# Fitting an antibody to a plasmid stabilization system protein

The surface this antibody covers combines a β-strand near the target's N-terminus with neighbouring helices, offering backbone hydrogen bonds, nonpolar patches and scattered charges. The target is a plasmid stabilization system protein, or possibly one domain of it, and the binder is an Fv made of VH and VL.

Target: MVTVAYHPHFEKTIRKISDARVREHVKQQIIKVIENPSTGKPMRYCRKQTREVYIPPFRLSYWYDKRQDTIVFLALYHKDEQ

Starting design: VH: QVQLVQSGAEVKKPGSSVKVSCKASGGSVVKTPNSWVRQAPGQGLEWMGWILPLLDYRNYAQKFQGRVIITADESSNTAYMELNSLKSEDTAVYYCAKPDDGMGGLIIIGFGQPLSIWGQGTMVTVSS VL: DIVLTQTPLSLPVSLGDQASISCRSSQSLVRSNGKSSLHWYLQKPGQSPKLLIYKTSNQASGVPDRFSGSGSGTDFTLKISRVEAEDLGVYFCSQAHSRFPFTFGAGTKLELK

Co-folded model of the target and the binder:
């Protein structure tokens, strides 16, 4: 298993999801990433080792360094937010 | 510096349930995984399961599936382990244990991280 | 489940002896970073387990230099270069590698001859 890190803001973002079904789905997708960090698509135009998973209506952004066996959850954001 | 203080010893009858509490001080019980490990008298350590409270992600050893419920409560900074349908074989010391909390602006949790912080243990005796 | 087999189960020593405890895993514990999530704990009589060595070879905080860990794959060793009275107790290896459940070895009792 990998080492996982995140900012307290990431925790708060998950807690702000009001729909219980959506919140549970988001949590399950985060668990899948923890269990298999290569699941997310590499970002072509982002920092190296950044990956993303689409969890409608959100996107989960995370950094994964295989050398350090470490994930950093960066953001959970709504695609349409401006 | 982080301490885990568990609830007191319990004597239970077969078929009943027990709920052991594990209160953290000097750190957080909800920021990192919280594990439960038991030790029967004169025996080794047996991992029962854990919870990652952020995700409400639980995993139990197959032996305890359907009998154990592990929870965490942020407001009281307390984790709980409930074991149902008790048998004489469940007589043991029950430990809560966790890795260190994170540092700086990051919260660090590790699947596969060592259990660096242990509670004092709770003796649960199951007898007729 | 990953089974950890410790040998010996009992290790009688004199103070000042070198002691060596083996832990063998039923499955390879290889990680991408080269270190396995194989940990060592000491349980003294009447106490909770205490972390000694984590991820094969790293000493936990406050652990004396006489304790060292080594190994890879399926075979792991804890060594004590000079046994002191405070080192007596039961030693457990544990794994938290890649899937549940996490498991412990049966323990090795380090005791005086």
């Amino acid at each position: 298993m990998v080492t996982v890190a995140y900012h307290p803001h990431f925790e708060k973002t998950i807690r702000k999801i009001s729909d219980a079904r959506v919140r549970e789905h988001v949590k399950q997708q985060i668990i899948k990433v923890i269990e298999n960090p290569s699941t997310g698509k590499p970002m072509r135009y982002c920092r190296k080792q950044t990956r993303e998973v689409y969890i409608p209506p959100f996107r989960l952004s995370y950094w994964y360094d295989k050398r350090q066996d470490t994930i950093v959850f960066l953001a959970l954001y709504h695609k349409d937010e401006q | 510096q982080v301490q885990l203080v568990q609830s007191g010893a319990e004597v239970k009858k077969p078929g009943s349930s027990v709920k052991v509490s594990c209160k953290a001080s000097g750190g957080s019980v909800v920021k990192t995984p919280n594990s439960w490990v038991r030790q029967a008298p004169g025996q080794g350590l047996e991992w029962m399961g854990w919870i990652l409270p952020l995700l409400d992600y639980r995993n139990y050893a197959q032996k305890f599936q359907g009998r154990v419920i592990i929870t965490a409560d942020e407001s009281s900074n307390t984790a709980y382990m409930e074991l149902n349908s008790l048998k004489s074989e469940d007589t043991a010391v029950y430990y809560c244990a966790k890795p260190d909390d994170g540092m700086g602006g990051l919260i660090i949790i590790g699947f596969g991280q060592p259990l660096s912080i242990w509670g004092q243990g709770t003796m649960v005796t199951v007898s007729s | 489940d990953i089974v950890l087999t410790q040998t010996p189960l009992s290790l009688p020593v004199s103070l000042g002896d070198q002691a060596s405890i083996s832990c063998r895993s039923s499955q390879s514990l290889v990680r991408s970073n080269g270190k396995s999530s194989l940990h060592w704990y000491l349980q003294k009589p009447g106490q909770s387990p205490k972390l000694l060595i984590y991820k094969t070879s790293n000493q936990a905080s406050g652990v004396p230099d006489r304790f060292s860990g080594s190994g890879s794959g399926t075979d792991f060793t804890l060594k004590i270069s000079r046994v002191e009275a405070e080192d007596l107790g039961v030693y457990f290896c544990s794994q938290a590698h890649s899937r549940f459940p996490f498991t412990f070895g049966a323990g090795t009792k380090l005791e005086l001859k």

Every structure here is computed, and each verdict on binding is a prediction from the modelled interface, not a measurement. Numbering runs sequentially along each chain. Binder residues carry VH or VL, and unprefixed residues belong to the target.

At the start, VH I107 and VH I109 in CDR-H3 form backbone hydrogen bonds with Y6 and V4. CDR-H2 lies against the helices, framework residue VH E74 forms a salt bridge with R15, and CDR-L1 reaches M1, K66 and D69. Each round tests a swap against the template, the best design so far.

## Round 1: VH I109W

What happens when tryptophan replaces this CDR-H3 isoleucine?

Prediction: binding is unchanged. Both residues keep the backbone hydrogen bond and side-chain contact with V4, but the indole touches I34 where isoleucine touches Y6. Trading one nonpolar contact for another appears to be an even exchange. The template stays.

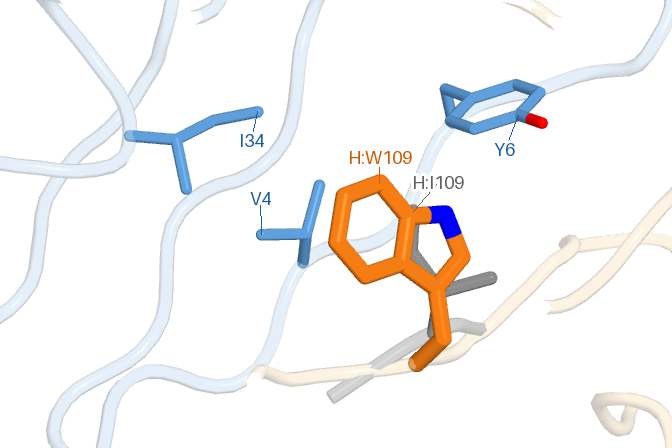
VH I109W beside V4, Y6 and I34, with the old side chain gray, the new one orange and target residues blue. The close-ups each come from a single predicted structure, whose polar contacts are dashed; the description keeps to bonds found in a majority of the models.

## Round 2: VH Y57W

How does tryptophan compare with tyrosine in CDR-H2?

Prediction: affinity rises. Tyrosine rests on I31 and hydrogen-bonds to E35. Tryptophan gives up that bond but spreads over I31, I34 and E35, while VL N33 gains contact with D69. Covering more of this largely nonpolar helix face plausibly outweighs the lost bond. VH Y57W joins the template.

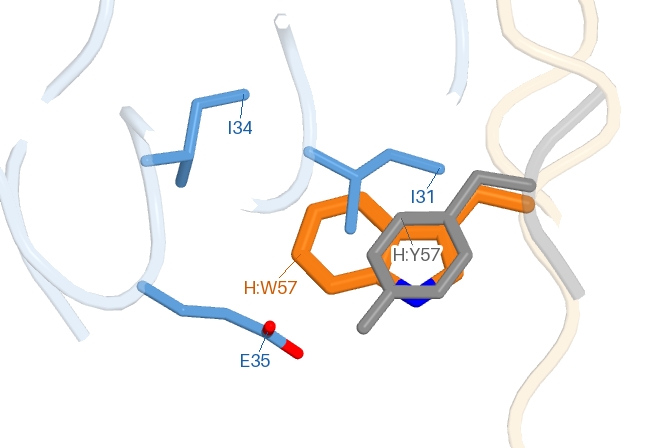
VH Y57W with target I31, I34 and E35.

## Round 3: VH I108Y

What does an aromatic ring do at this CDR-H3 position?

Prediction: binding is improved. Isoleucine only grazes T3, V4 and A5, whereas tyrosine lies against T3 and A5, probably because a broad ring can cover these small side chains. Elsewhere, VH K31 gains contact with E11 and VH L54 with F10 and I14. VH L55 leaves K27, and VH E74 no longer sits close to the like-charged E11. These shifts may contribute, and the swap is carried forward.

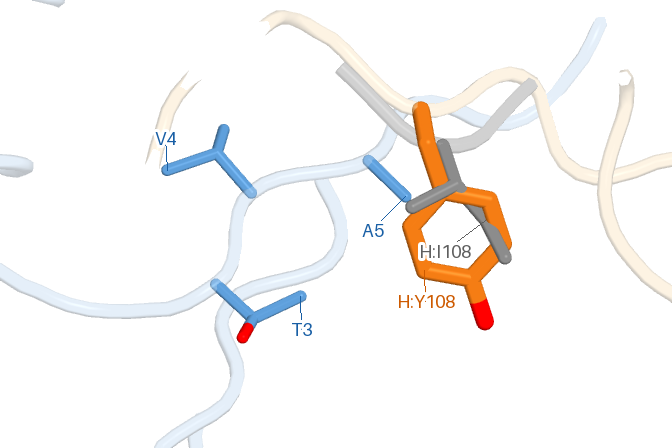
VH I108Y with target T3, V4 and A5.

## Round 4: VH L54V

What follows from shortening this CDR-H2 leucine to valine?

Prediction: affinity falls. Leucine nestles among Y6, F10, E11 and I14, but valine reaches only Y6 and E11. Contacts also disappear between VH K31 and E11, VH L55 and I14, and VH F111 and V4. Valine seems to fit poorly in this hydrophobic patch between strand and helix, so leucine stays.

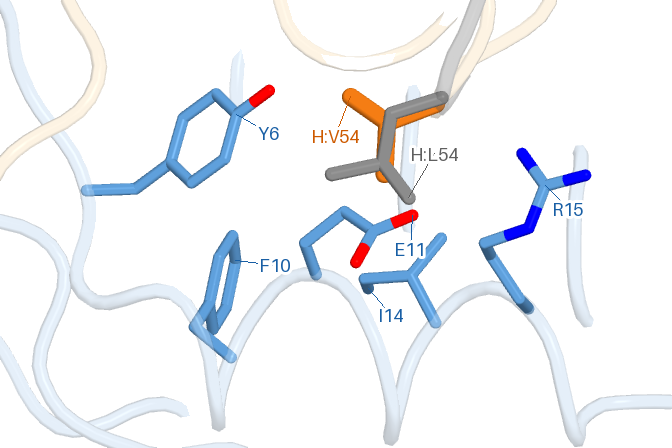
VH L54V with target Y6, F10, E11, I14 and R15.

## Round 5: VH Y108F

What is the effect of removing this tyrosine's hydroxyl?

Prediction: the effect is neutral. Phenylalanine covers T3 and A5 just as tyrosine does, which suggests that the ring accounts for the predicted gain in round 3. The template keeps tyrosine.

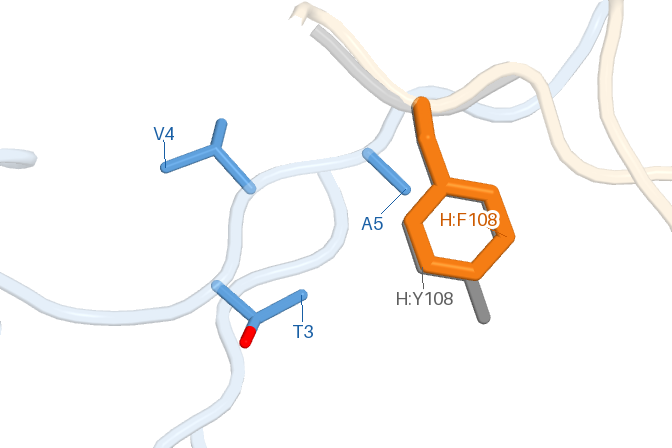
VH Y108F with target T3, V4 and A5.

## Round 6: VH I107T

How does a small polar residue fare here in CDR-H3?

Prediction: affinity holds steady. Threonine is β-branched like isoleucine, a shape that suits strands, and it preserves both the backbone bond and the side-chain contact with Y6. VH L54 loses F10, while VH L55 meets K27, VL N33 meets Q68 and VL A96 forms a backbone bond with M1. These changes may cancel, and the swap is not kept.

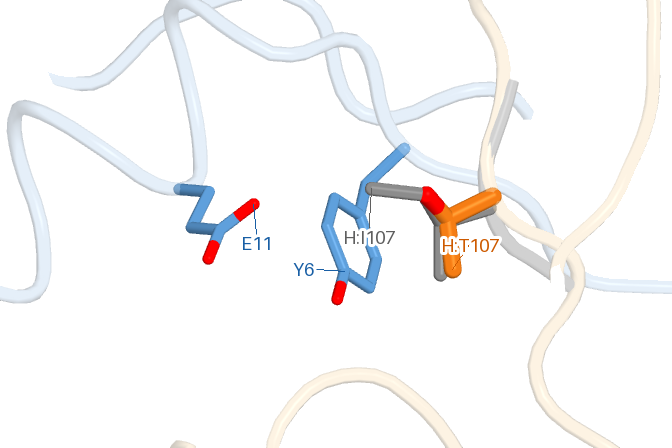
VH I107T with target Y6 and E11.

## Round 7: VH V30Y

What comes of exchanging valine for tyrosine in CDR-H1?

Prediction: affinity increases. Valine scarcely reaches R15, while tyrosine settles against it. Aromatic rings suit arginine because they can lie along its aliphatic stem or its flat, charged tip, though the contacts do not say which applies here. The backbone of VH L54 also gains a hydrogen bond to R23. The template takes on VH V30Y.

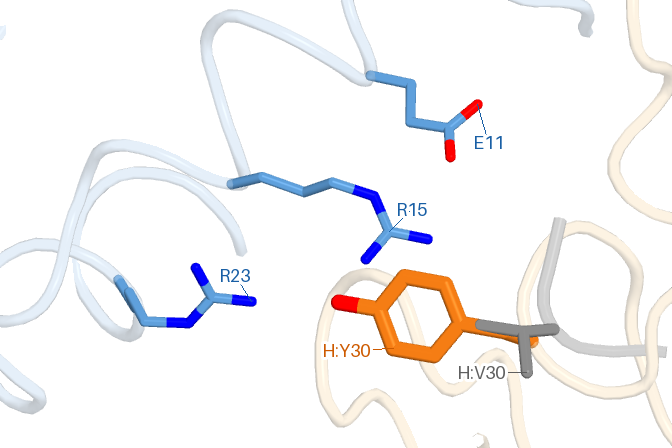
VH V30Y with target E11, R15 and R23.

## Round 8: VH G112N

What if this CDR-H3 glycine acquires an amide side chain?

Prediction: binding is unchanged. Glycine only brushes V2. Asparagine touches T3 and hydrogen-bonds to it and to the backbone of M1, and VL F100 now contacts M1. Such bonds may merely replace those the polar groups would make with water. Glycine remains.

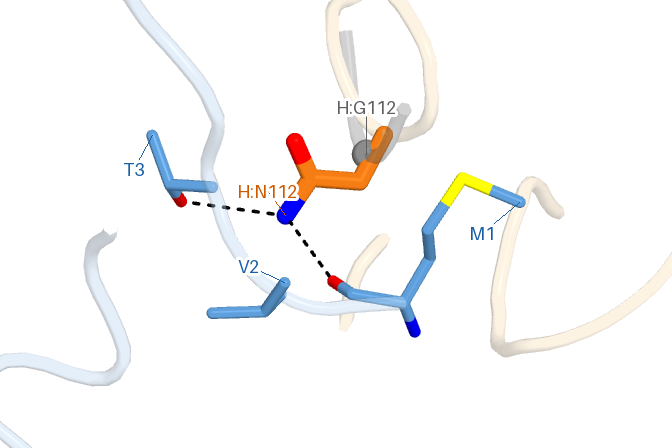
VH G112N with target M1, V2 and T3.

## Round 9: VH L55P

How does CDR-H2 respond to a proline?

Prediction: neither gain nor loss. Leucine touches I14 and I30, whereas proline touches K27 and I30. VH L54 gains contact with R15 and a hydrogen bond from its backbone to Y6, and VH Q113 bonds to T3. Meanwhile, VH K31 loses its own backbone's bond to Y6, along with its contact and salt bridge with E11. The rearrangement appears to balance out, and the template stands.

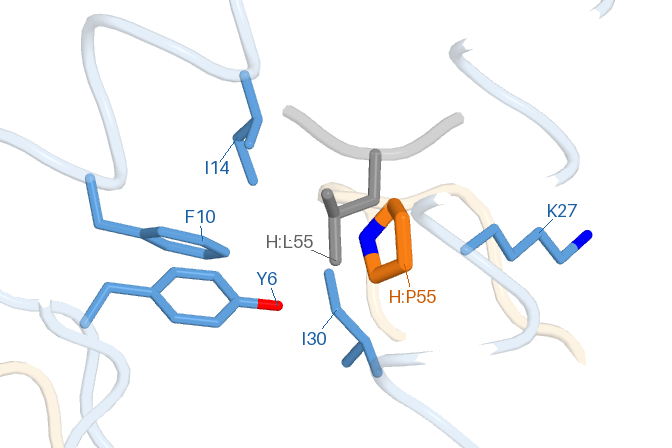
VH L55P with target Y6, F10, I14, K27 and I30.

## Round 10: VH F111L

What changes when this CDR-H3 ring becomes an aliphatic chain?

Prediction: affinity stays level. Leucine keeps phenylalanine's contacts with V4 and I34 and adds M1. This nonpolar patch seems to accept either kind of hydrophobic side chain. The template retains phenylalanine.

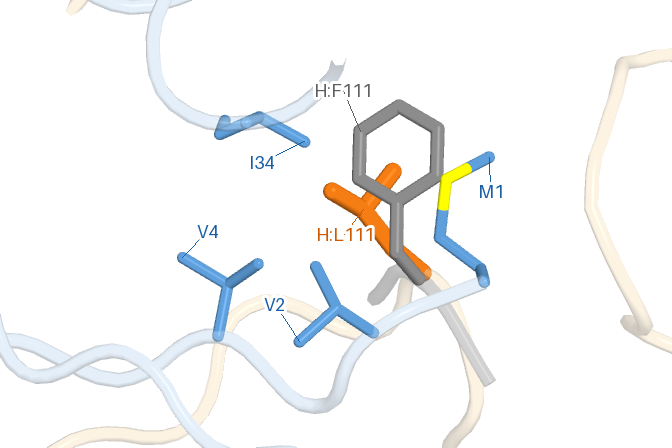
VH F111L with target M1, V2, V4 and I34.

## Round 11: VH G112E

What does a negative charge do in place of the glycine?

Prediction: the effect is neutral. Where glycine skims V2, glutamate contacts and hydrogen-bonds to T3. VL R31 also bonds to the backbone of M1, and VL S32 to D69. As with asparagine, the cost of shedding water may offset the new bonds. The swap is set aside.

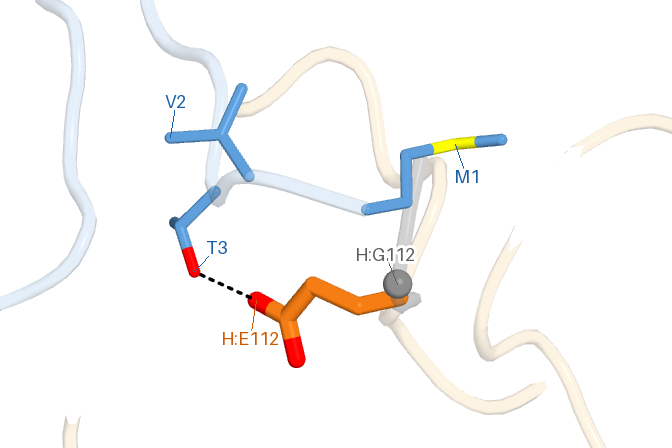
VH G112E with target M1, V2 and T3.

## Round 12: VH L54F

How does phenylalanine compare with this CDR-H2 leucine?

Prediction: binding is reduced. The ring keeps Y6 and E11 but loses leucine's contacts with F10 and I14 and the bond from its backbone to R23. VH K31 loses its salt bridge with E11 and VH L55 leaves I14, although VL S32 gains a bond to D69. Since both a smaller and a larger residue lose F10 and I14, shape probably matters more here than bulk. Leucine stays.

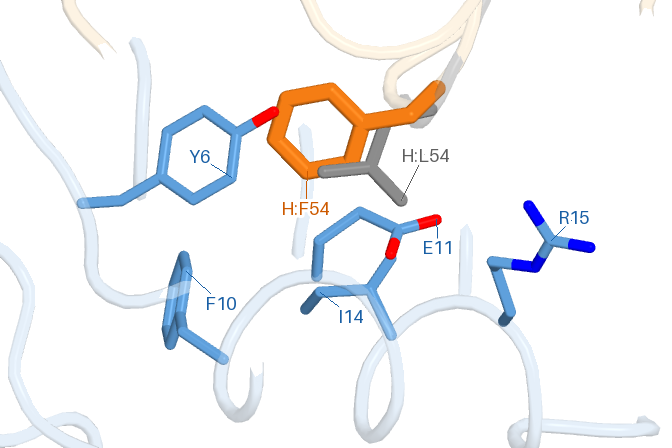
VH L54F with target Y6, F10, E11, I14 and R15.

## Round 13: VH I107F

What happens with a ring at this strand-pairing position of CDR-H3?

Prediction: the effect is positive. Phenylalanine keeps the backbone bond and contact with Y6 but gives up isoleucine's contact with P8, so its own contacts do not explain the result. Nearby, VH I109 gains A5 and F73. The ring may help seat the loop against the target's sheet, a shift not seen with threonine. VH I107F enters the template.

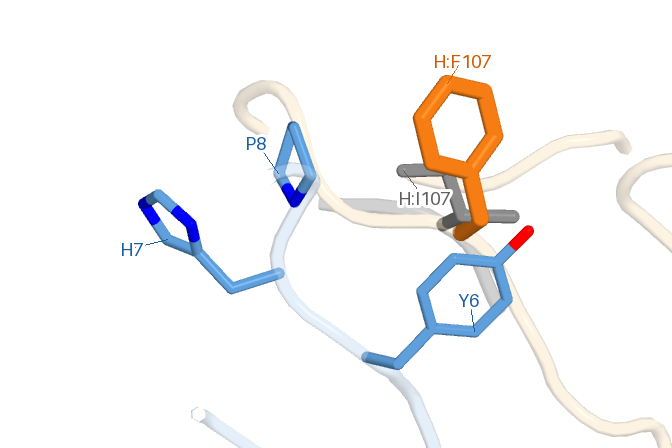
VH I107F with target Y6, H7 and P8.

## Round 14: VL S32E

What does glutamate do in place of this CDR-L1 serine?

Prediction: affinity is unchanged. Serine rests against K66, while glutamate only grazes it and forms no salt bridge despite the opposite charge. The nearby acidic D69 may offset any attraction. Serine is retained.

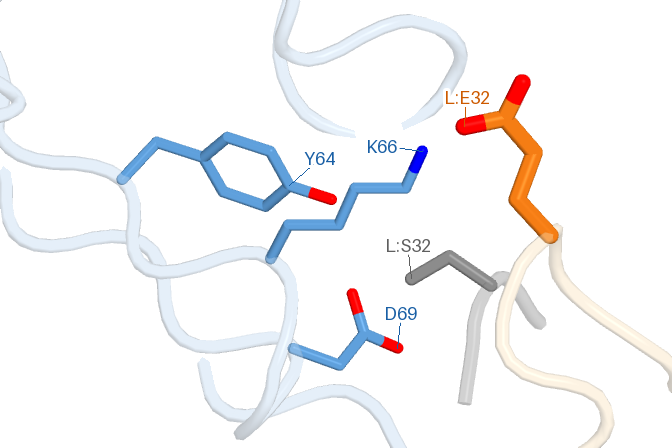
VL S32E with target Y64, K66 and D69.

## Round 15: VL K35N

What follows when this CDR-L1 lysine becomes shorter and uncharged?

Prediction: binding is unchanged. Asparagine still touches M1 but loses lysine's backbone hydrogen bond with it. A chain terminus is often mobile, which may make that bond worth little. The template keeps lysine.

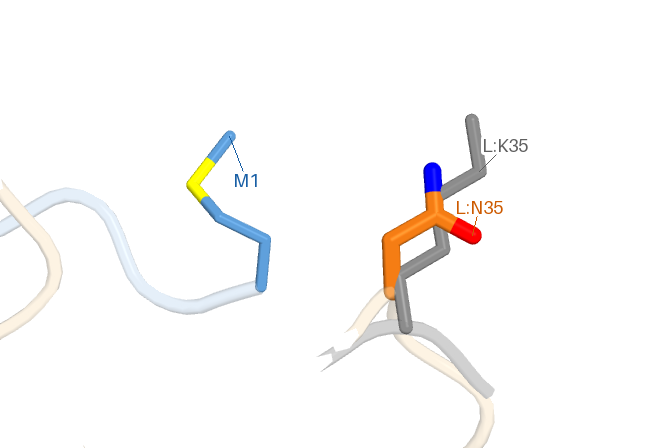
VL K35N with target M1.

## The resulting design

The overall best carries VH V30Y/Y57W/I107F/I108Y, with VL unaltered. Its predicted binding is far better than the starting design's, and its interface is modelled with confidence.

Final design: VH: QVQLVQSGAEVKKPGSSVKVSCKASGGSVYKTPNSWVRQAPGQGLEWMGWILPLLDWRNYAQKFQGRVIITADESSNTAYMELNSLKSEDTAVYYCAKPDDGMGGLFYIGFGQPLSIWGQGTMVTVSS VL: DIVLTQTPLSLPVSLGDQASISCRSSQSLVRSNGKSSLHWYLQKPGQSPKLLIYKTSNQASGVPDRFSGSGSGTDFTLKISRVEAEDLGVYFCSQAHSRFPFTFGAGTKLELK

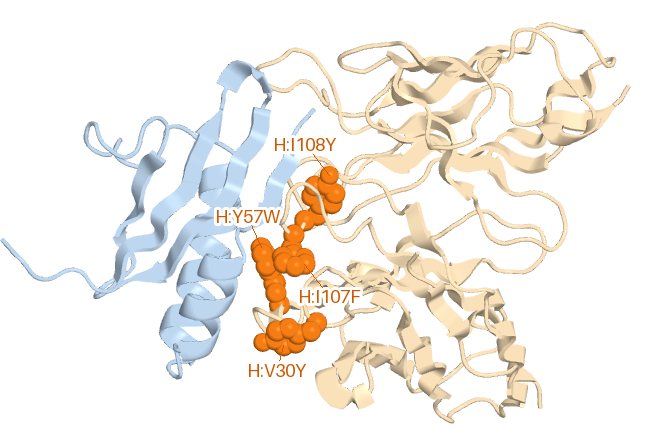
The whole final complex, with the target pale blue, the binder pale orange and side chains that differ from the start as orange spheres.

## What this target wants

Along the target's strand, the predictions favor a CDR-H3 that pairs backbone to backbone with V4 and Y6. They prefer phenylalanine at VH 107 and either tyrosine or phenylalanine at VH 108, over T3. VH 109 and VH 111 accept the hydrophobic alternatives tried.

On the helices, they favor leucine at VH 54 among Y6, F10, E11 and I14, and tyrosine at VH 30 against R15. They also favor tryptophan at VH 57, which in the final model covers K27, I30 and I31. Salt bridges join VH K31 to E11, VH E74 to R15, VL R31 to D69 and VL R99 to E35, though no swap tests these directly.

The swaps to avoid are valine and phenylalanine at VH 54, both predicted losses. Extra hydrogen bonds from VH 112 and the CDR-L1 swaps tried bring no predicted benefit. Overall, the predictions favor keeping the strand pairing and the leucine's fit while laying aromatic rings over the surrounding surface.